The starting design was a 119-residue nanobody that sat across several strands and adjoining loops of its target, a PhnB-like domain-containing protein from Bacillales. All structures and effects on binding were computed rather than measured, and may be mistaken.

Target sequence: MGIQLNPYLMSTDAKGQANFYVEALGGEILTLKTYGETPGTPEAIKDKVMHLAVKVAGSNMLMMSDTLEQTPVNTSISLALTYDNEEEAKEIYAKLGEGGEFKHPFEKQVWGEYYGDLVDKYGVTWMVTAP

Starting nanobody: QWQLVESGGGLVQAGGSLRLSCTASGFSVSGSWMGWYRQTAGNEREWVAHIDLVGGTAYADSVKGRFTISRDNAKNTVYLQMNSLKPEDTAVYYCAAEQMPGTIEYEYWGQGTPVTVSS

Modelled complex:
């Protein structure tokens, strides 16, 4: 098993968020465990996701949990996607931004690459680039 | 070797307080979902409290407002502060940990610490 670094996201709807990323980026949910798999769990949290792993955008893995209490939104981290093809990147940018806020429009920059960024409907900031 | 060791149990009068400790060795409590469970004779273990990776907590309805779970990463220890104890809180209390880096699930349990609450 090699060394890995994986973003871990706290969510209020981790299952819905993971499915949204699968639809937008391609991939699949690999594992999902709820609090209800533990005996005695209160009804109010039994369906909350204790953790999940989702493979998206090729072989990249994100992990998520549902919060048990409100967690402040963290905007100091962005997830960067680099595509080989500007047309595919433009489609991904549009899909990820559905229900969210497009910040920098996806367009060619002075340094020659295409770049755009957005905040998705779950509050995650994405940066999308292509040559 | 991965271990959880509970301590702090004992005999206490109703209305009293106890603080249970659960010290981990072989892994970090900050990298784990940690919980407290309890078991009475002839019954299944029941969940008492849980603390997630970012410090979010949840409690069984029977202990809300009386019990507090907390974590001290420097001591690699999770606590259960039990206040306003009732005879029905009498049980063996277990600490549990789960580590889910990537796709692997782990379940670790301590050997338990008995708590008796006299009326």
């Amino acid at each position: 098993m090699g060394i890995q670094l994986n973003p871990y996201l706290m969510s209020t709807d981790a299952k819905g968020q993971a499915n949204f990323y699968v639809e937008a980026l391609g991939g699949e949910i690999l594992t999902l465990k709820t609090y209800g798999e533990t005996p005695g769990t209160p009804e109010a949290i039994k369906d909350k996701v204790m953790h999940l792993a989702v493979k998206v955008a090729g072989s990249n893995m994100l992990m998520m949990s549902d919060t048990l209490e409100q967690t402040p939104v963290n905007t100091s981290i962005s997830l960067a996607l680099t595509y080989d093809n500007e047309e595919e990147a433009k489609e991904i940018y549009a899909k990820l931004g559905e229900g969210g806020e497009f910040k920098h429009p996806f367009e060619k920059q002075v340094w020659g690459e295409y770049y755009g960024d957005l905040v998705d409907k779950y509050g995650v900031t994405w940066m999308v680039t292509a040559p | 070797q991965w271990q959880l060791v509970e301590s702090g149990g004992g005999l206490v009068q109703a209305g009293g307080s106890l603080r249970l400790s659960c010290t981990a060795s072989g892994f970090s409590v900050s990298g784990s979902w940690m919980g407290w469970y309890r078991q009475t004779a002839g019954n299944e273990r029941e969940w008492v409290a849980h603390i997630d990776l970012v410090g979010g907590t949840a409690y069984a309805d029977s202990v809300k407002g009386r019990f507090t779970i907390s974590r001290d990463n420097a001591k690699n220890t999770v606590y259960l502060q039990m206040n306003s104890l009732k005879p029905e809180d009498t049980a063996v209390y277990y600490c549990a940990a789960e580590q889910m880096p990537g796709t692997i699930e782990y379940e670790y349990w301590g050997q338990g610490t008995p708590v008796t609450v006299s009326s």

Residues are numbered sequentially along each chain, not by an antibody scheme. Trp33 of the nanobody's CDR1 lay against target Tyr8, Met50 and Ser65. CDR2 reached target Tyr8, Met10, Tyr35, Leu68 and Glu69, while CDR3 met target Lys33, Met50, His51 and Met61. Framework residues Tyr37 and Trp47 leaned on the target segment from Thr38 to Ile45. Each mutant was built on, and compared with, the best design so far, called the template.

## Aspartate 52 to isoleucine

Mutating aspartate 52 to isoleucine in CDR2 gave a design that ranked lower. The aspartate had rested against target Leu68. The mutant could not be placed reliably on the target, so its contacts offered no explanation.

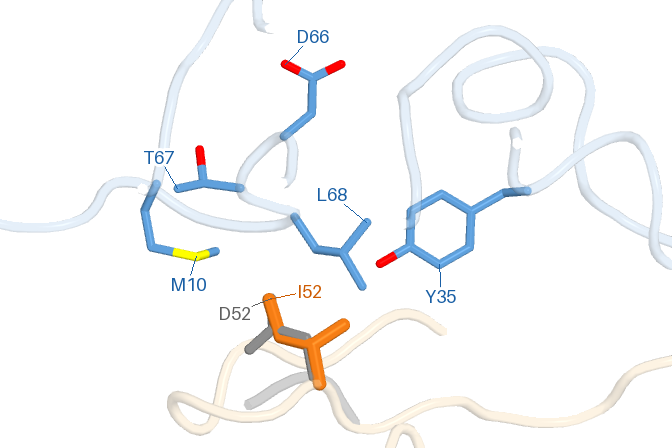
Aspartate 52 (gray) to isoleucine (orange), with the mutant laid onto the template's pose and target Met10, Tyr35 and Leu68 in blue. In every panel, a dashed line is a polar contact in that particular model; the text follows the consensus of the predictions, so the two can differ.

## Tryptophan 33 to phenylalanine

Computed binding went up on changing tryptophan 33 to phenylalanine in CDR1. The smaller ring gave up target Tyr8 and a hydrogen bond to the Met50 backbone, but stayed against Met50 and Ser65 and reached His51. New packing elsewhere, including binder Ala58 against target Leu68, suggested that it let the nanobody settle more closely. This mutant became the template.

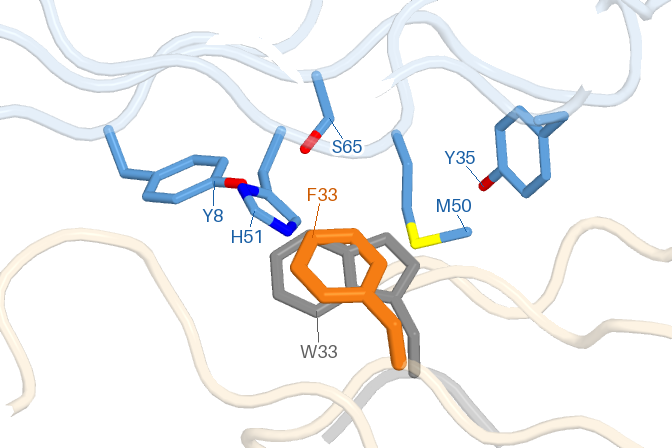
Tryptophan 33 to phenylalanine, with target Tyr8, Met50, His51 and Ser65.

## Glycine 56 to leucine

The CDR2 mutation of glycine 56 to leucine ranked far lower. Glycine had only grazed target Leu68 and Glu69, and no dependable pose emerged for the mutant. The binder loop may have needed glycine's small size or backbone freedom.

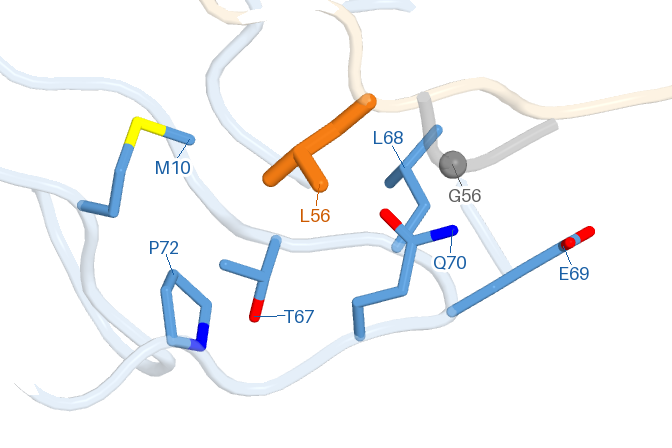
Glycine 56 to leucine, beside target Thr67, Leu68 and Glu69.

## Methionine 100 to phenylalanine

Changing methionine 100 to phenylalanine in CDR3 was expected to give a stronger binder. In the template, methionine touched target Tyr8, whereas the ring lay against Lys33, Met50 and His51, whose side chains plausibly suited a flat, rigid partner. Hydrogen bonds also formed from the binder's Gly102 backbone to target His51, and from binder Thr57 to target Glu69. The mutation was carried forward.

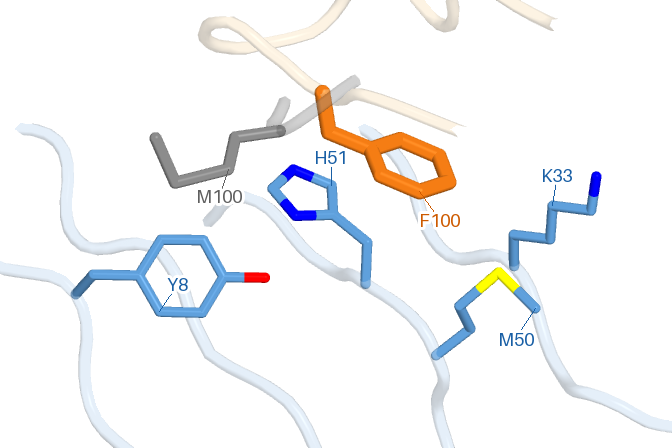
Methionine 100 to phenylalanine, among target Tyr8, Lys33, Met50 and His51.

## Glycine 56 to isoleucine

With glycine 56 changed to isoleucine, computed binding went down sharply. The branched side chain made fuller contact than glycine with the target loop from Thr67 to Glu69, but binder Thr57 lost its hydrogen bond to target Glu69. The added bulk seemed to disturb the neighbouring polar contact.

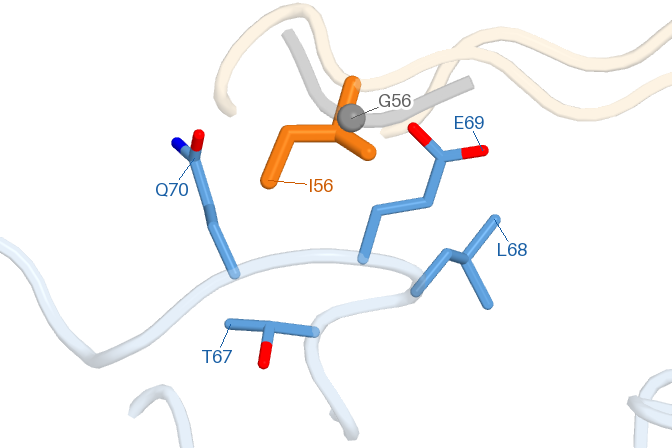
Glycine 56 to isoleucine, with target Thr67 through Gln70.

## Threonine 57 to tyrosine

Threonine 57 to tyrosine, in CDR2, ranked much worse. Threonine had hydrogen-bonded to target Glu69, while tyrosine lay against that residue and bonded to it backbone to backbone. Target Leu68 lost both its hydrogen bond with binder Asp52 and its packing with binder Ala58, suggesting that the large ring displaced CDR2.

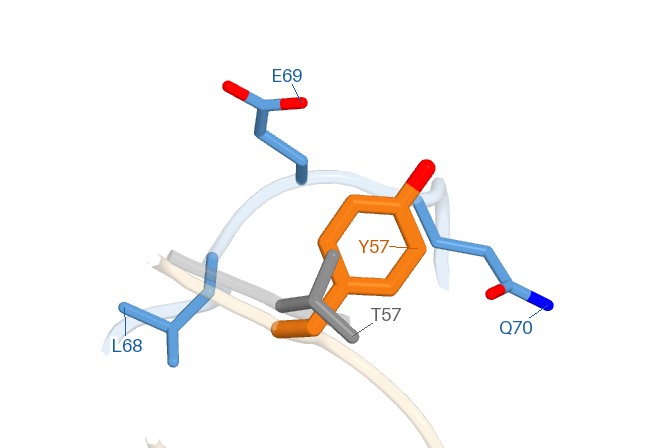
Threonine 57 to tyrosine, near target Leu68, Glu69 and Gln70.

## Glutamate 98 to leucine

Mutating glutamate 98 to leucine in CDR3 left computed binding about the same, and the template was retained. Leucine kept the contact with target Met50 and replaced the salt bridge to Lys33 with packing. Nonpolar contact with the lysine apparently served as well as charge pairing.

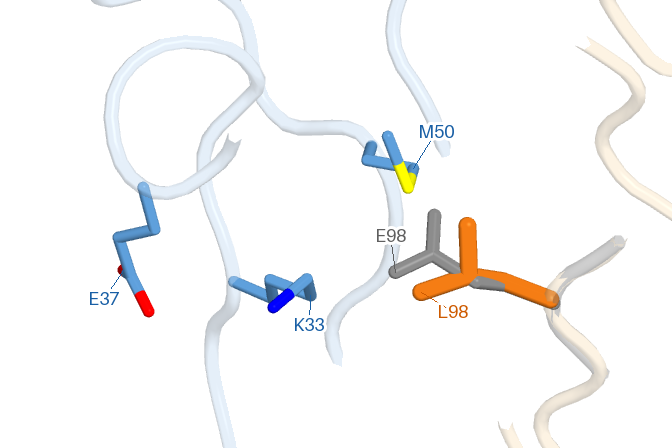
Glutamate 98 to leucine, with target Lys33, Glu37 and Met50.

## Aspartate 52 to valine

A much weaker binder was expected from aspartate 52 to valine. In this template, aspartate both touched target Leu68 and hydrogen-bonded to its backbone. Valine, whose side chain cannot form such a bond, merely brushed target Met10 and Tyr35. The disturbance extended to CDR3, where Phe100 left target Met50 and Gly102 lost its bond to target His51.

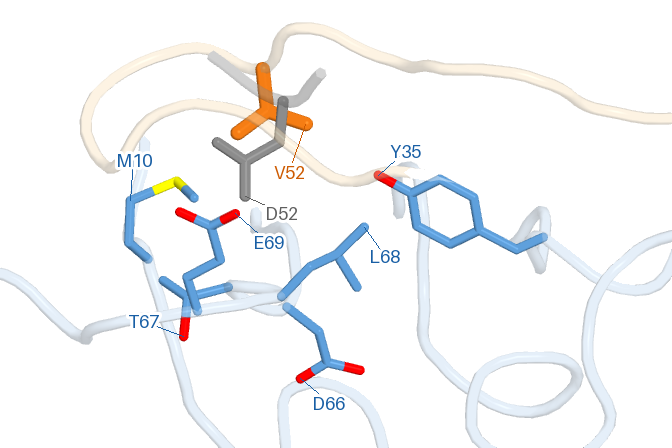
Aspartate 52 to valine, with target Met10, Tyr35 and Leu68.

## Glycine 56 to leucine in the Phe100 template

Glycine 56 to leucine, now alongside binder Phe100, ranked lower. Where glycine had skimmed target Leu68 and Glu69, leucine met Thr67. New hydrogen bonds formed to target Tyr35 and Glu69, but binder Asp52 lost its hold on target Leu68, which probably outweighed those gains.

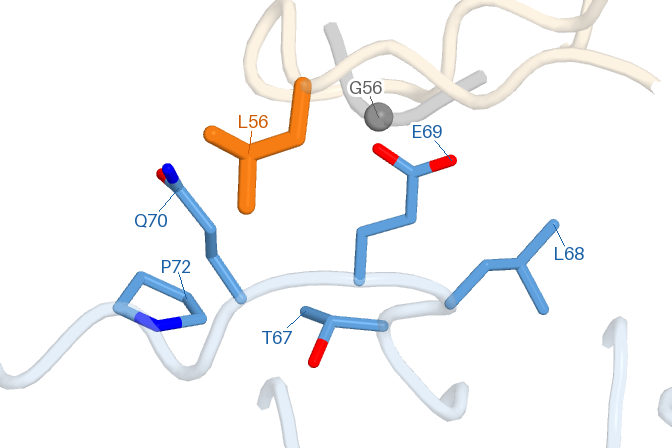
Glycine 56 to leucine, with target Thr67 through Gln70 and Pro72.

## Histidine 50 to isoleucine

The ranking hardly moved when histidine 50 was changed to isoleucine in CDR2, and the mutation was not kept. Both side chains rested on target Tyr35, so this contact did not appear to require a ring or a polar group. Binder Phe33 parted from target Ser65 without evident net cost.

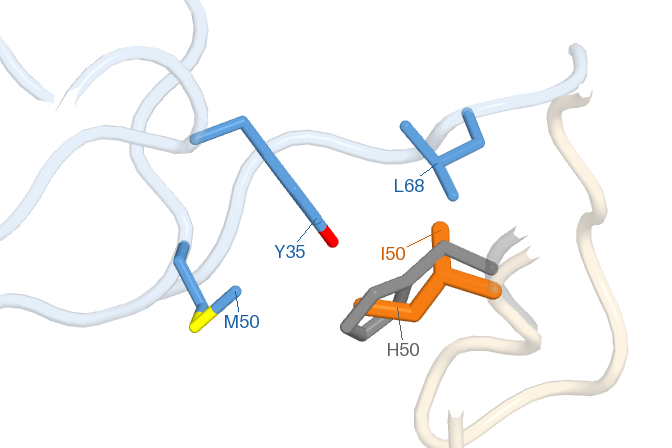
Histidine 50 to isoleucine, beside target Tyr35, Met50 and Leu68.

## Glutamate 98 to tyrosine

Glutamate 98 to tyrosine ranked higher and gave the new template. Tyrosine surrendered the salt bridge but spanned target Lys33, Thr38 and Met50. The framework also engaged further, with Tyr37 and Trp47 hydrogen-bonding to target Thr38, and Tyr37 meeting target Pro39. Since leucine had made little difference here, the gain probably came from the ring's longer reach rather than from removing the charge.

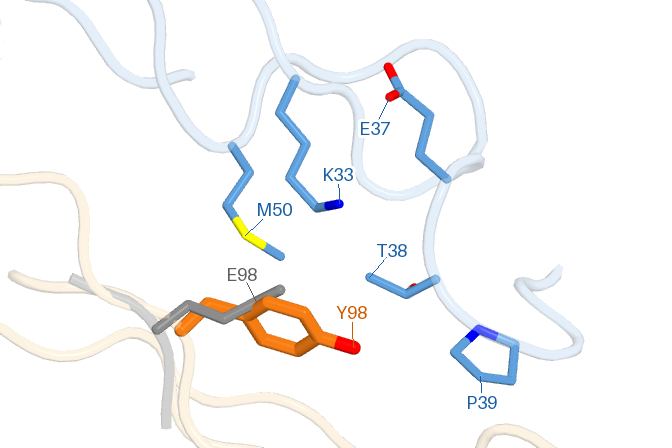
Glutamate 98 to tyrosine, with target Lys33, Thr38, Pro39 and Met50.

## Tyrosine 98 to proline

Computed binding went down steeply on mutating tyrosine 98 to proline. Proline still touched target Met50 and made a backbone hydrogen bond to Lys33, but did not reach Thr38. The framework's hydrogen bonds to that threonine also disappeared, consistent with the ring having supported them.

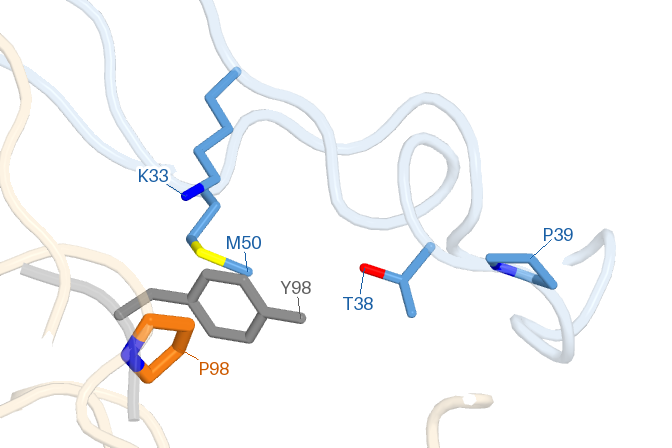
Tyrosine 98 to proline, with target Lys33, Thr38 and Met50.

## Threonine 103 to asparagine

Threonine 103 to asparagine, in CDR3, ranked about level with the template and was not adopted. Threonine had lain against target Leu30 and Thr31. Asparagine hydrogen-bonded to target Thr31 and His51 and touched Ala53 and Met61. The cost of stripping water from the amide may have offset these additions.

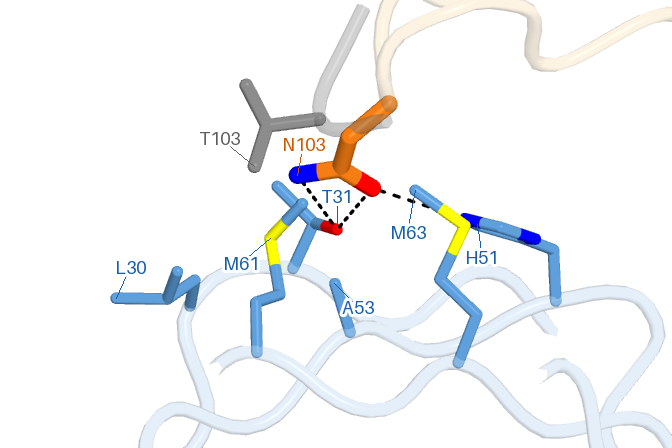
Threonine 103 to asparagine, among target Leu30, Thr31, His51, Ala53 and Met61.

## Tyrosine 98 to phenylalanine

Changing tyrosine 98 to phenylalanine was expected to give an about equally strong binder, so tyrosine stayed. Either ring covered target Lys33, Thr38 and Met50, although binder Trp47 left target Pro39 in the mutant. The hydroxyl group therefore seemed dispensable.

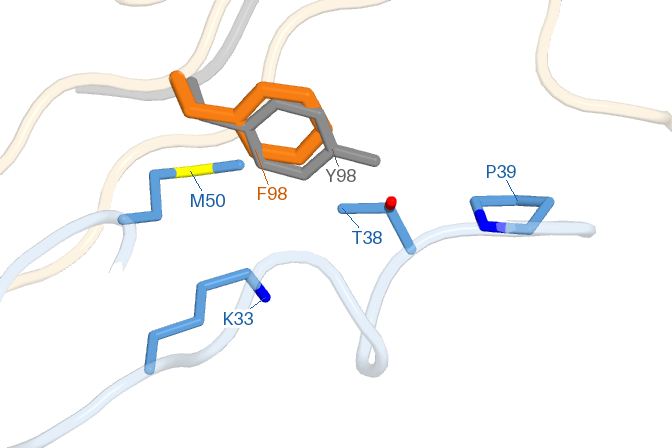
Tyrosine 98 to phenylalanine, beside target Lys33, Thr38, Pro39 and Met50.

## Aspartate 52 to methionine

The aspartate 52 to methionine mutant ranked far worse. Methionine met target Met10 in place of Leu68, abandoning the backbone hydrogen bond, and binder Trp47 lost its contacts with target Thr38, Pro39 and Gly40. As methionine is unbranched, the trouble it shared with valine and isoleucine was more likely lost polarity than branching.

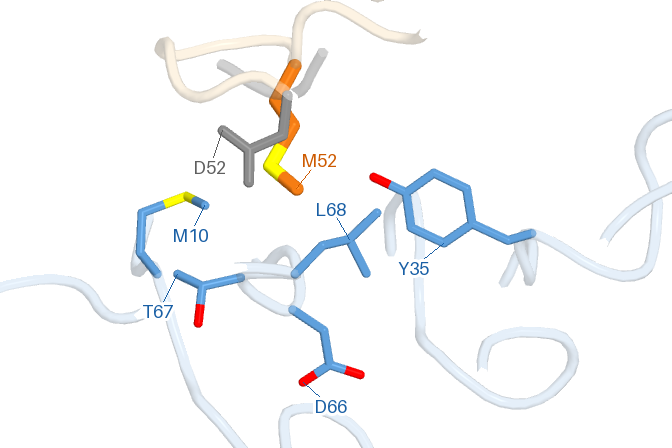
Aspartate 52 to methionine, with target Met10, Tyr35 and Leu68.

## Glycine 56 to lysine

Mutating glycine 56 to lysine lowered computed binding. Lysine lay more fully against target Leu68 and Glu69 than glycine had, but formed no salt bridge, while binder Trp47 lost its bond to target Thr38 and its contact with Pro39. A long charged side chain thus also seemed ill suited to this position.

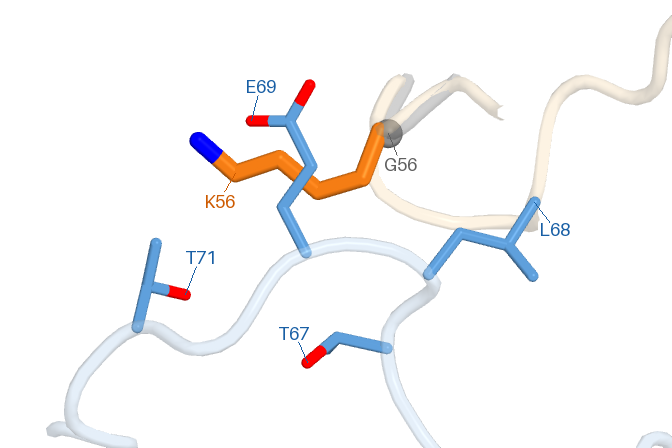
Glycine 56 to lysine, near target Thr67, Leu68 and Glu69.

## The final design

The best design combined tryptophan 33 to phenylalanine, methionine 100 to phenylalanine and glutamate 98 to tyrosine. It ranked far higher than the start, and its interface was predicted with moderate confidence.

Final nanobody: QWQLVESGGGLVQAGGSLRLSCTASGFSVSGSFMGWYRQTAGNEREWVAHIDLVGGTAYADSVKGRFTISRDNAKNTVYLQMNSLKPEDTAVYYCAAYQFPGTIEYEYWGQGTPVTVSS

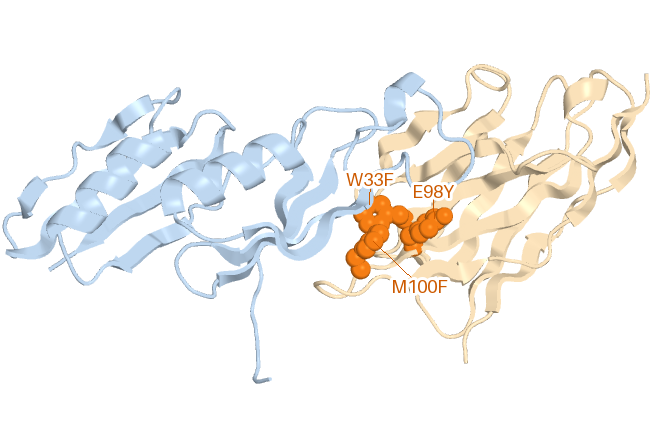
The final complex, with the target pale blue, the nanobody pale orange and side chains differing from the start as orange spheres.

The predictions favored a binder that gathered aromatic rings around target Met50 and nearby Lys33: phenylalanine at positions 33 and 100, and tyrosine or phenylalanine at 98. Beside this cluster, framework Tyr37 and Trp47 held the target loop around Thr38, although neither was varied. Against target Leu68 and Glu69, the predictions preferred small residues, with Asp52 and Thr57 supplying hydrogen bonds and glycine at 56. Binder position 50 accepted histidine or isoleucine, and 103 threonine or asparagine. The changes predicted to weaken binding were hydrophobic replacements for Asp52, bulky side chains at 56, tyrosine at 57 and proline at 98.